# Antibody substitutions against a DUF488 protein

An arginine on one helix of the target meets a tyrosine and acidic side chains from the starting antibody. Nearby lie a small-residue helix surface, a loop and strands bearing valines. The target is a DUF488 domain-containing protein from Microbacterium, and the binder is an antibody Fv.

Target sequence: MIGIGYEGLSGDQLVASLKAEGIEVLVDVRLTPLSRKPGLSKRALSAALTAAGIRYVHDRRLGNPKENRSAYADAASEDGVAARARYRELISGGEGADAVRELAALAEEHAVAVLCFEADQTHCHREQVIAAVKEVVTSVLV

Starting design: VH: EVQLQQSGTVLARPGASVKMSCEASGYTSTAIAIHWVKQRPGQGLEWIGAIFPKYGRASYIQKFKGKAKLTAVTSTTSVYMELSSLTNEDSAVYYCTLVQVYPLEVYWGQGTLVTVSA VL: EIVLTQSPVTLSVTPGDSVSLSCRASRDVDDDLHWFQQTSHESPRLLIKYADELASGIPSRFSGSGSGTDFTLSINSVETEDFGMYFCQQDVGLTDTFGGGTKLEIK

Predicted complex (target, then binder):
Amino acid sequence: MIGIGYEGLSGDQLVASLKAEGIEVLVDVRLTPLSRKPGLSKRALSAALTAAGIRYVHDRRLGNPKENRSAYADAASEDGVAARARYRELISGGEGADAVRELAALAEEHAVAVLCFEADQTHCHREQVIAAVKEVVTSVLV
Amino acid sequence: EVQLQQSGTVLARPGASVKMSCEASGYTSTAIAIHWVKQRPGQGLEWIGAIFPKYGRASYIQKFKGKAKLTAVTSTTSVYMELSSLTNEDSAVYYCTLVQVYPLEVYWGQGTLVTVSA
Amino acid sequence: EIVLTQSPVTLSVTPGDSVSLSCRASRDVDDDLHWFQQTSHESPRLLIKYADELASGIPSRFSGSGSGTDFTLSINSVETEDFGMYFCQQDVGLTDTFGGGTKLEIK
Repeated sequence: MIGIGYEGLSGDQLVASLKAEGIEVLVDVRLTPLSRKPGLSKRALSAALTAAGIRYVHDRRLGNPKENRSAYADAASEDGVAARARYRELISGGEGADAVRELAALAEEHAVAVLCFEADQTHCHREQVIAAVKEVVTSVLV
Repeated sequence: EVQLQQSGTVLARPGASVKMSCEASGYTSTAIAIHWVKQRPGQGLEWIGAIFPKYGRASYIQKFKGKAKLTAVTSTTSVYMELSSLTNEDSAVYYCTLVQVYPLEVYWGQGTLVTVSA
Repeated sequence: EIVLTQSPVTLSVTPGDSVSLSCRASRDVDDDLHWFQQTSHESPRLLIKYADELASGIPSRFSGSGSGTDFTLSINSVETEDFGMYFCQQDVGLTDTFGGGTKLEIK
């Protein structure tokens, strides 16, 4: 399972990258999948992926609340550390934990990529989604 | 216009397998998938799964994993559904649909009647 | 699996009546809910897409509303060709589901 951000990419470039990696399913973890960039809003992105033979899934349960996003830009700051802790707690229980388990099951059957905005994965909550899924997969195999 | 032609009625015995076809024509979009839907007499609609006809990649709802298998001929728009280990519960009309993703349009085939009897 | 619960199961009306059909999802499906009509013994057809958008060729007496978990299909002044089954469908995830359907029948 890999992460991908669309910062600095067109919709066509994003789809081309996913095809080059052999991705079968794109899981969009944006809380609100809107973009003014052509081809990157939910419906248009789903169409471009379908045309390339890639399934599109949007999972709001893995979204990062709006007020929690800006602090991700600086991972080393106190605010950046605190924001990451809040998101980790969010996906450790309830619907978030259910979404992580479902994503882990999906990744066992398919080549999956996780999408959010930031090109740098260390500046986006998708890194924590990937880590959480990895823990689930490792615990099942052990 | 868009047309989906499905194969004819099937009579089968319990434990057998059946393979039915769906051929789509008249569409212009590349953002399409073929979905399969079951309807027992007097009952509602059950979604089975979907396949990308160009790529042959399929997905299924859990109930039909191992029961249904979707395949496609990548050089055509023909798709197939195979149902295995047939029981009386598999007696139904099976629809294929062409789903265009954006703008959303859904076209239905005429259905294939499957009757399973001893 | 996302469960869609439709109500009522059966709705008996006279032509000219106005009606509302309900669909409730077991979790938030945003606006990824569509309505299908099946009349007589024909294949279903798309009626409403994305909760509130009228599908191509569908009469304006049909309308949809809702988002999240609660959705409504409305028919203003039912006509004789409207009697039949109505199904909601969600396509949020990798797999779709249908509601159990509402039968619209003549009183």

Binder residues are marked HC (heavy chain) or LC (light chain) and numbered sequentially along each chain; unmarked residues belong to the target. All structures and binding changes here are computed, not measured. Each variant is built on, and compared with, the best design so far.

## LC Y50F

Q: Does LC Y50F hurt predicted binding?

A: Yes, severely. In CDR-L2, the tyrosine rests against the target's helical R43. Phenylalanine lacks only the hydroxyl, yet the antibody can no longer be placed reliably. The contacts do not explain so large an effect.

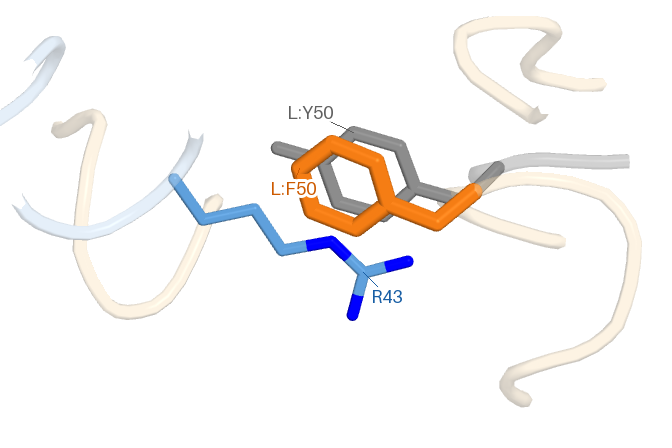
LC Y50F near R43, with the old side chain gray, the new one orange and target residues blue. Here and below, any dashes link polar atoms that lie close in one sampled model; only those that persist from model to model count as bonds in the text.

## LC E53W

Q: I'm tempted to drop LC E53W. Would that mean missing a better binder?

A: No, drop it; predicted binding declines steeply. This CDR-L2 glutamate forms a salt bridge with R43, which tryptophan only grazes. LC L94 also loses its backbone hydrogen bond to R55, though LC R27 gains a salt bridge with E102. Removing the charge partner of R43 is the likely cost.

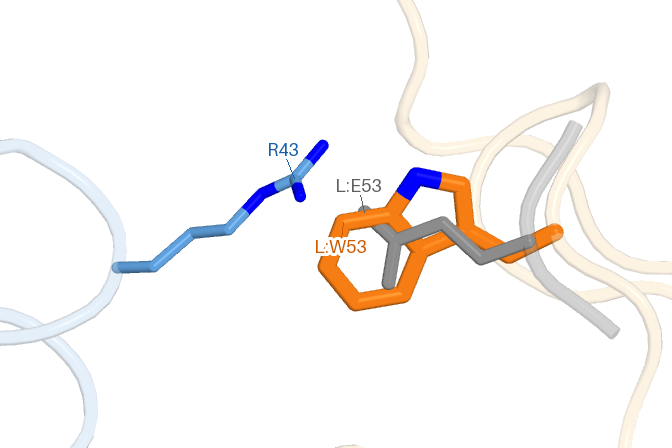
LC E53W beside target R43.

## HC F52R with LC Y50F

Q: Is HC F52R with LC Y50F a gain or a loss for binding, in your view?

A: Seemingly a large loss, as modelled. The CDR-H2 phenylalanine originally covers T50, G53, I54 and R55, and the LC tyrosine meets R43; the variant has no dependable placement. LC Y50F does that alone, so the effect of HC F52R is unknown.

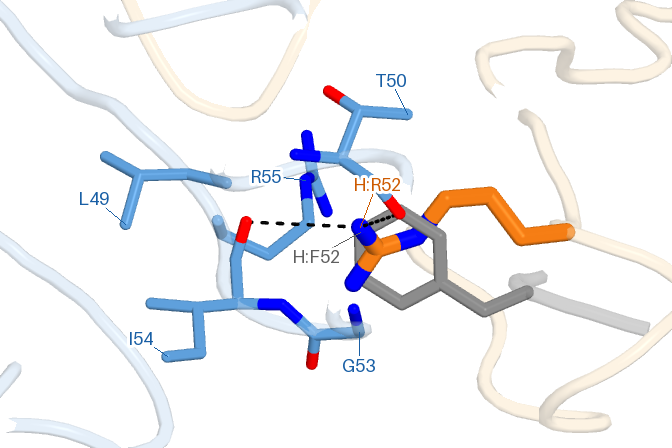
HC F52R with target L49, T50, G53, I54 and R55.

## LC R27N

Q: Does LC R27N bring about stronger binding than the best design so far?

A: No, predicted binding weakens greatly. This CDR-L1 arginine lies against R61 in a target loop, despite their like charges. Asparagine removes that apparent repulsion, but the modelled complex becomes uncertain, leaving no contacts to interpret.

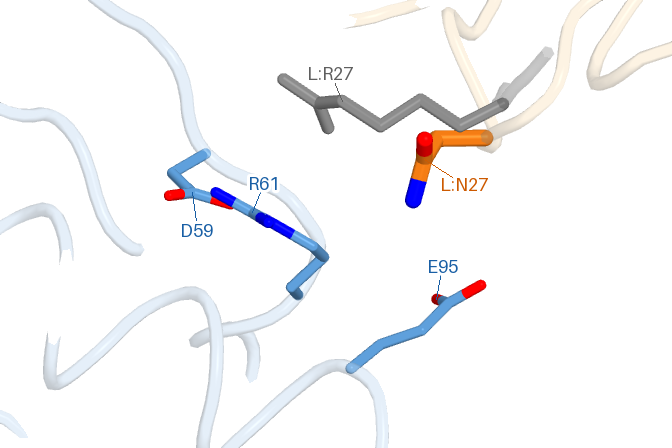
LC R27N with target D59, R61 and E95.

## LC L94K

Q: Is LC L94K expected to hurt binding?

A: Yes, badly. The CDR-L3 leucine nestles against strand residues V25, R55 and V57, and its backbone hydrogen-bonds to R55. With lysine, the antibody sits differently and this position merely brushes K66. A charge probably suits the greasy patch poorly.

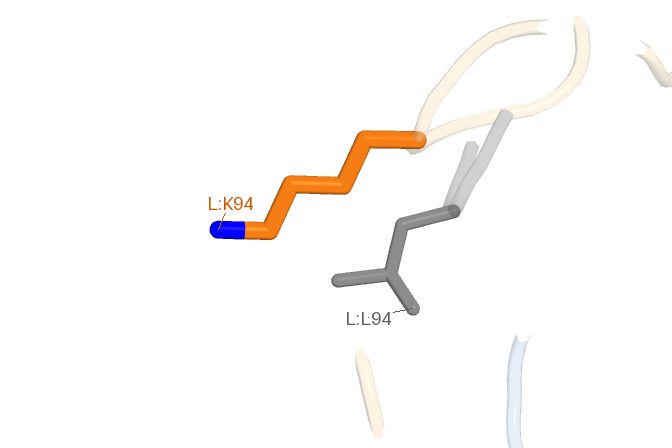
LC L94K, with the old binder laid onto the new pose and no target residue close enough to draw.

## LC Y50Q

Q: Would dropping LC Y50Q mean missing a better binder?

A: No, drop it; computed binding declines. Glutamine still touches R43, but the neighbouring LC E53 salt bridge disappears, as does the HC Y102 contact with A47. LC R27 gains a salt bridge with D59. Since phenylalanine also fares poorly, tyrosine's ring and polar tip may both matter.

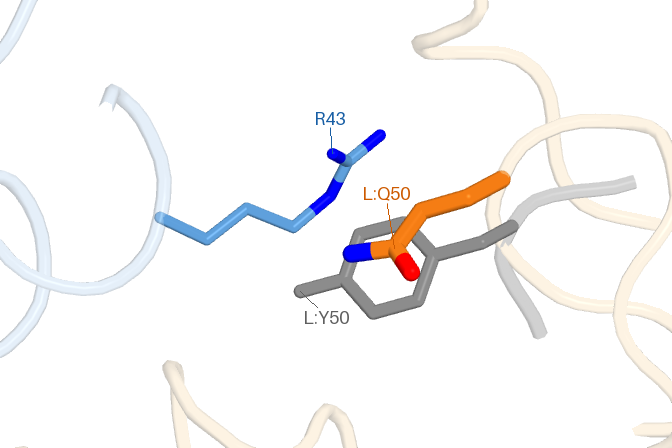
LC Y50Q beside target R43.

## HC Y55K

Q: Would you call HC Y55K a gain or a loss?

A: Seemingly a large loss in predicted binding. The CDR-H2 tyrosine lies across A51, A52 and G53, where a helix ends, and hydrogen-bonds to the A51 backbone. Lysine keeps only the G53 contact. A flexible, charged side chain that makes no backbone bond may be a poor match here.

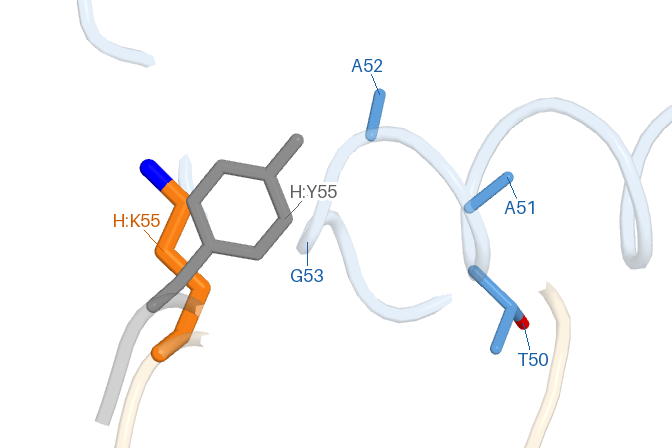
HC Y55K with target T50, A51, A52 and G53.

## HC R57N

Q: Does HC R57N bring about stronger binding?

A: Yes, stronger binding is predicted. The CDR-H2 arginine has a salt bridge with E24 and a hydrogen bond to the G53 backbone. Asparagine gives up the bridge, keeps the G53 bond and adds one from its own backbone to R55. HC S59 settles against R55, while LC L94 loses its bond there.

The shorter, neutral side chain may let this loop fit more closely beside the positive R55. HC R57N is carried forward.

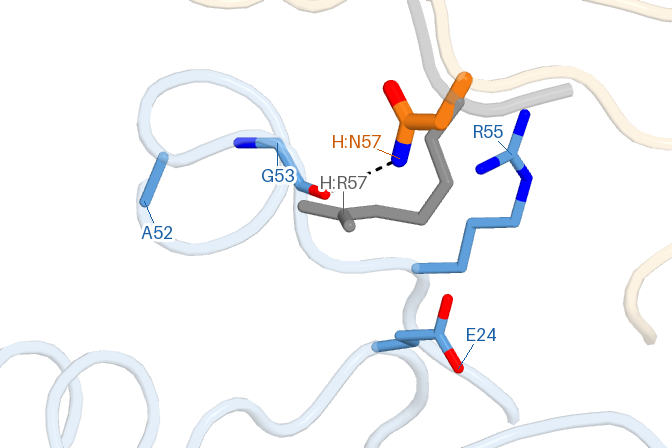
HC R57N with target E24, A52, G53 and R55.

## LC L94M

Q: Does LC L94M hurt binding?

A: No, predicted binding is essentially unchanged. Leucine now touches L106 as well as V25, R55 and V57, and the similarly nonpolar methionine covers the same patch. It gains a backbone hydrogen bond to R55, while HC A50 and HC N57 lose theirs, perhaps an even trade. Leucine stays.

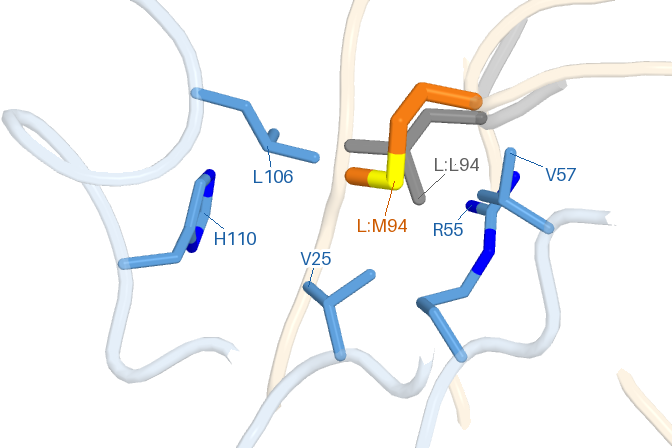
LC L94M with target V25, R55, V57, L106 and H110.

## LC R27N on the HC R57N background

Q: I'm tempted to drop LC R27N here. Would I miss a better binder?

A: No, drop it; predicted binding falls sharply again. Asparagine hardly reaches R61, and contacts are lost between LC D30 and R60 and between HC S59 and R55. Arginine's reach may be part of its value.

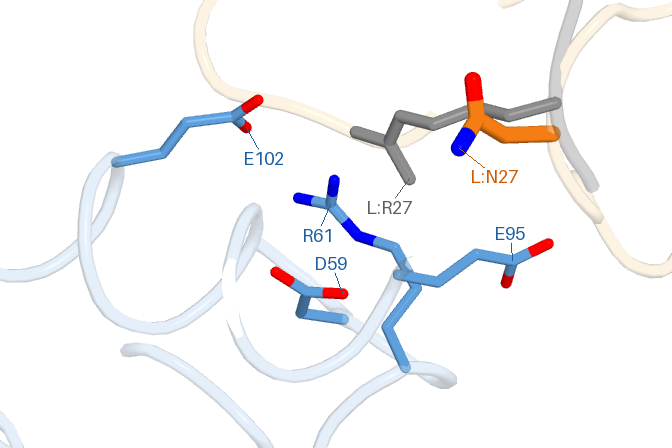
LC R27N with target D59, R61, E95 and E102.

## HC A58W

Q: In your view, is HC A58W a gain or a loss?

A: Seemingly a loss, by the prediction. This CDR-H2 alanine only skims R55, whereas tryptophan reaches H110. However, HC A50 and HC N57 lose their backbone bonds to R55 and HC S59 pulls away, while LC L94 regains its bond. Those shifts also accompany the neutral LC L94M, so the bulky ring may carry a cost of its own.

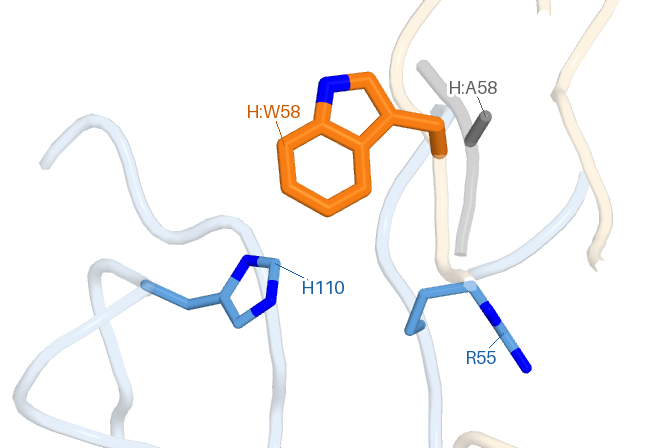
HC A58W with target R55 and H110.

## HC F52I

Q: Does HC F52I bring about stronger binding than the best design so far?

A: Yes, the model predicts stronger binding. Isoleucine keeps the phenylalanine's contacts with T50, G53 and R55 but not I54. HC A31, HC S59 and HC Y102 also shed contacts, so the gain is not explained by added interactions. A smaller hydrophobic group may simply fit better. HC F52I is carried forward.

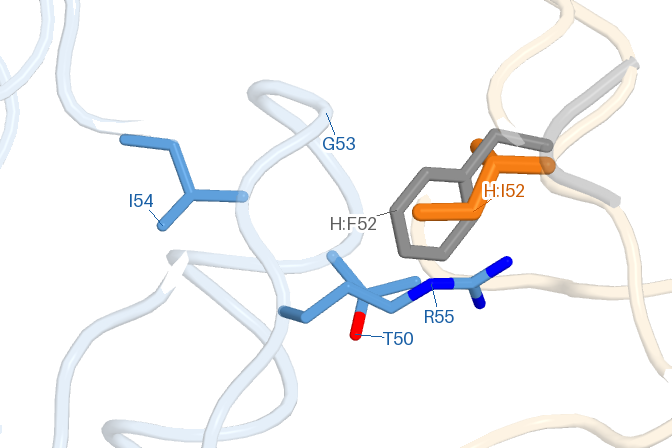
HC F52I with target T50, G53, I54 and R55.

## LC R27F

Q: Does LC R27F hurt modelled binding?

A: Yes, greatly. Where arginine touches R61, phenylalanine touches R60, R61 and E95, and the antibody shifts. LC E1 and LC D28 gain backbone hydrogen bonds, but HC A50 loses its bond to R55, HC Y55 leaves A51 and HC K65 loses its salt bridge with E109. The local gains appear to cost the heavy chain its fit.

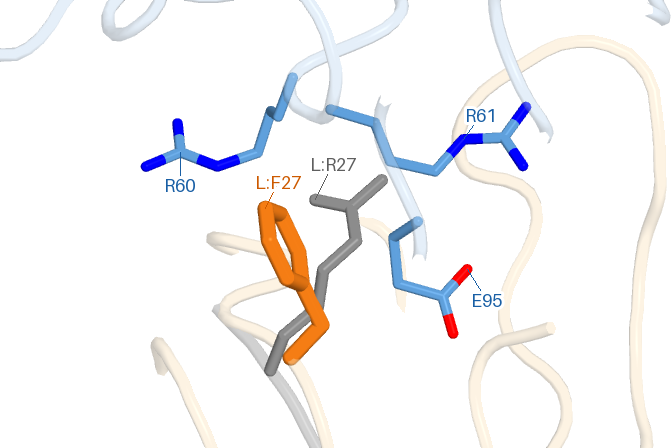
LC R27F with target R60, R61 and E95, the old binder laid onto the new pose.

## LC D30Q

Q: If I drop LC D30Q, do I miss a better binder?

A: No, it is predicted to bind about the same. The CDR-L1 aspartate forms salt bridges with K42 and R60. Glutamine instead hydrogen-bonds to H58 and to the backbones of H58 and R60, which apparently compensates. Aspartate stays.

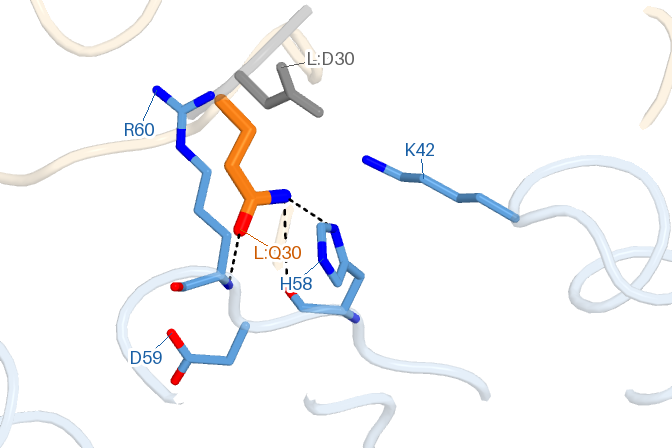
LC D30Q with target K42, H58, D59 and R60.

## LC L94E

Q: Would you kindly tell me whether LC L94E is a gain or a loss?

A: Seemingly a heavy loss in computed binding. The leucine's contacts with V25, R55, V57 and L106 vanish, and the antibody adopts another orientation, with glutamate just grazing K66. Both charges fare badly while methionine is tolerated, suggesting that this patch wants a nonpolar partner.

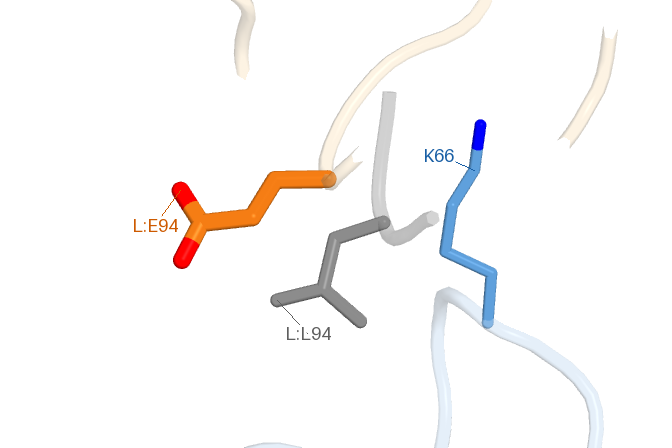
LC L94E near target K66, with the old binder laid onto the new pose.

## HC Y55N with HC Y102L

Q: Does HC Y55N with HC Y102L bring about stronger binding?

A: Yes, stronger binding is expected. HC N55 gives up the tyrosine's contacts with A51 and A52 and hydrogen-bonds to the G53 backbone instead. In CDR-H3, HC L102 lies against R43 and A47, where tyrosine meets R43 and A44. HC N57 gains a bond to the E24 backbone and contact with R55. The HC A50 bond to R55, the LC D30 contact with R60 and the LC D31 bridge to K42 are lost.

Asparagine plausibly suits exposed backbone, and leucine the helix face, but neither can be credited separately. Both are carried forward.

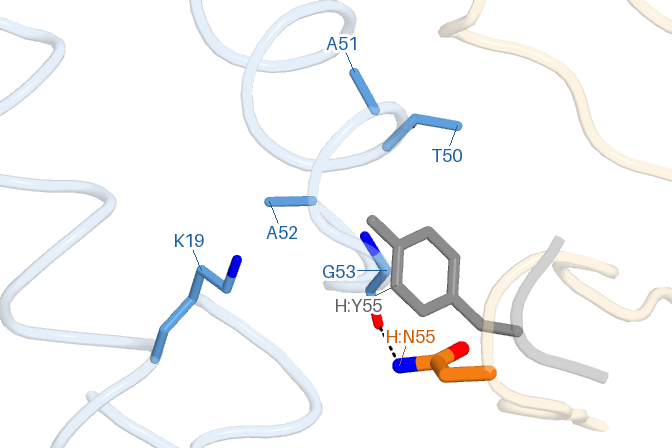
HC Y55N with target K19, T50, A51, A52 and G53.

## LC R27M

Q: Does LC R27M hurt binding?

A: Yes, it lowers predicted binding. Methionine keeps the R61 contact without the like charge, so length alone seems insufficient. Arginine may benefit from nearby acidic target residues, though it makes no salt bridge in this design.

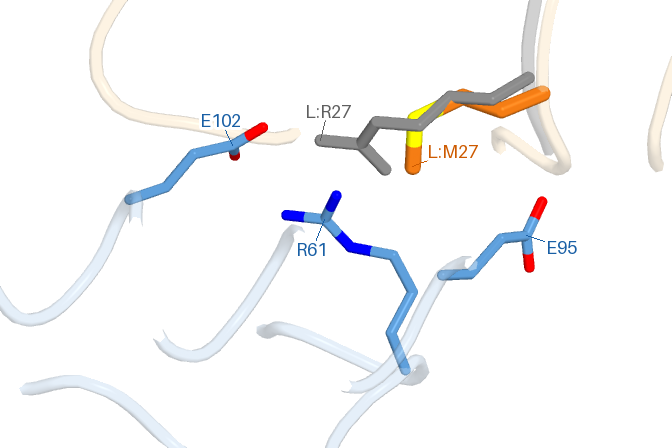
LC R27M with target R61, E95 and E102.

## The final design

The best design overall carries HC F52I, HC Y55N, HC R57N and HC Y102L, with the light chain unchanged. Its predicted binding is far better than the starting design's, and its interface is modelled with confidence.

Final design: VH: EVQLQQSGTVLARPGASVKMSCEASGYTSTAIAIHWVKQRPGQGLEWIGAIIPKNGNASYIQKFKGKAKLTAVTSTTSVYMELSSLTNEDSAVYYCTLVQVLPLEVYWGQGTLVTVSA VL: EIVLTQSPVTLSVTPGDSVSLSCRASRDVDDDLHWFQQTSHESPRLLIKYADELASGIPSRFSGSGSGTDFTLSINSVETEDFGMYFCQQDVGLTDTFGGGTKLEIK

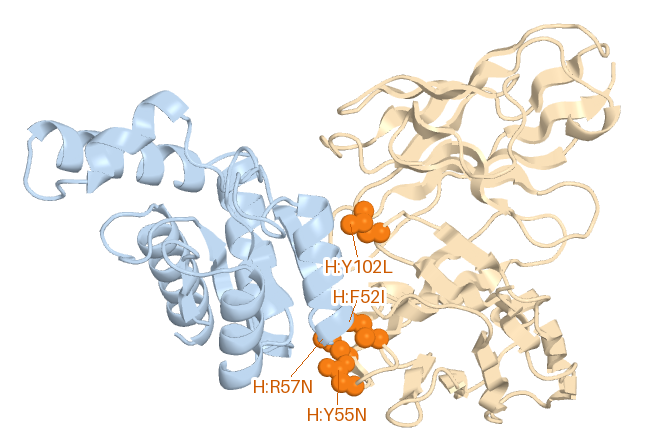
The final complex, with the target pale blue, the binder pale orange and side chains that differ from the start as orange spheres.

## What this target wants

At the basic K42 and R43, the predictions favor tyrosine at LC 50 and glutamate at LC 53, alongside the aspartates at LC 30 to 32; LC 30 also accepts glutamine. The patch of V25, V57 and L106 calls for leucine or methionine at LC 94. Beside R61, arginine at LC 27 beats every replacement tried, despite the like charge.

From T50 to R55, the predictions favor compact side chains: isoleucine at HC 52 and asparagine at HC 57, which bonds to the target's backbone. Asparagine at HC 55 and leucine at HC 102 are favored as a pair.

They argue against either charge at LC 94, lysine at HC 55, tryptophan at HC 58 or LC 53, and phenylalanine or glutamine at LC 50.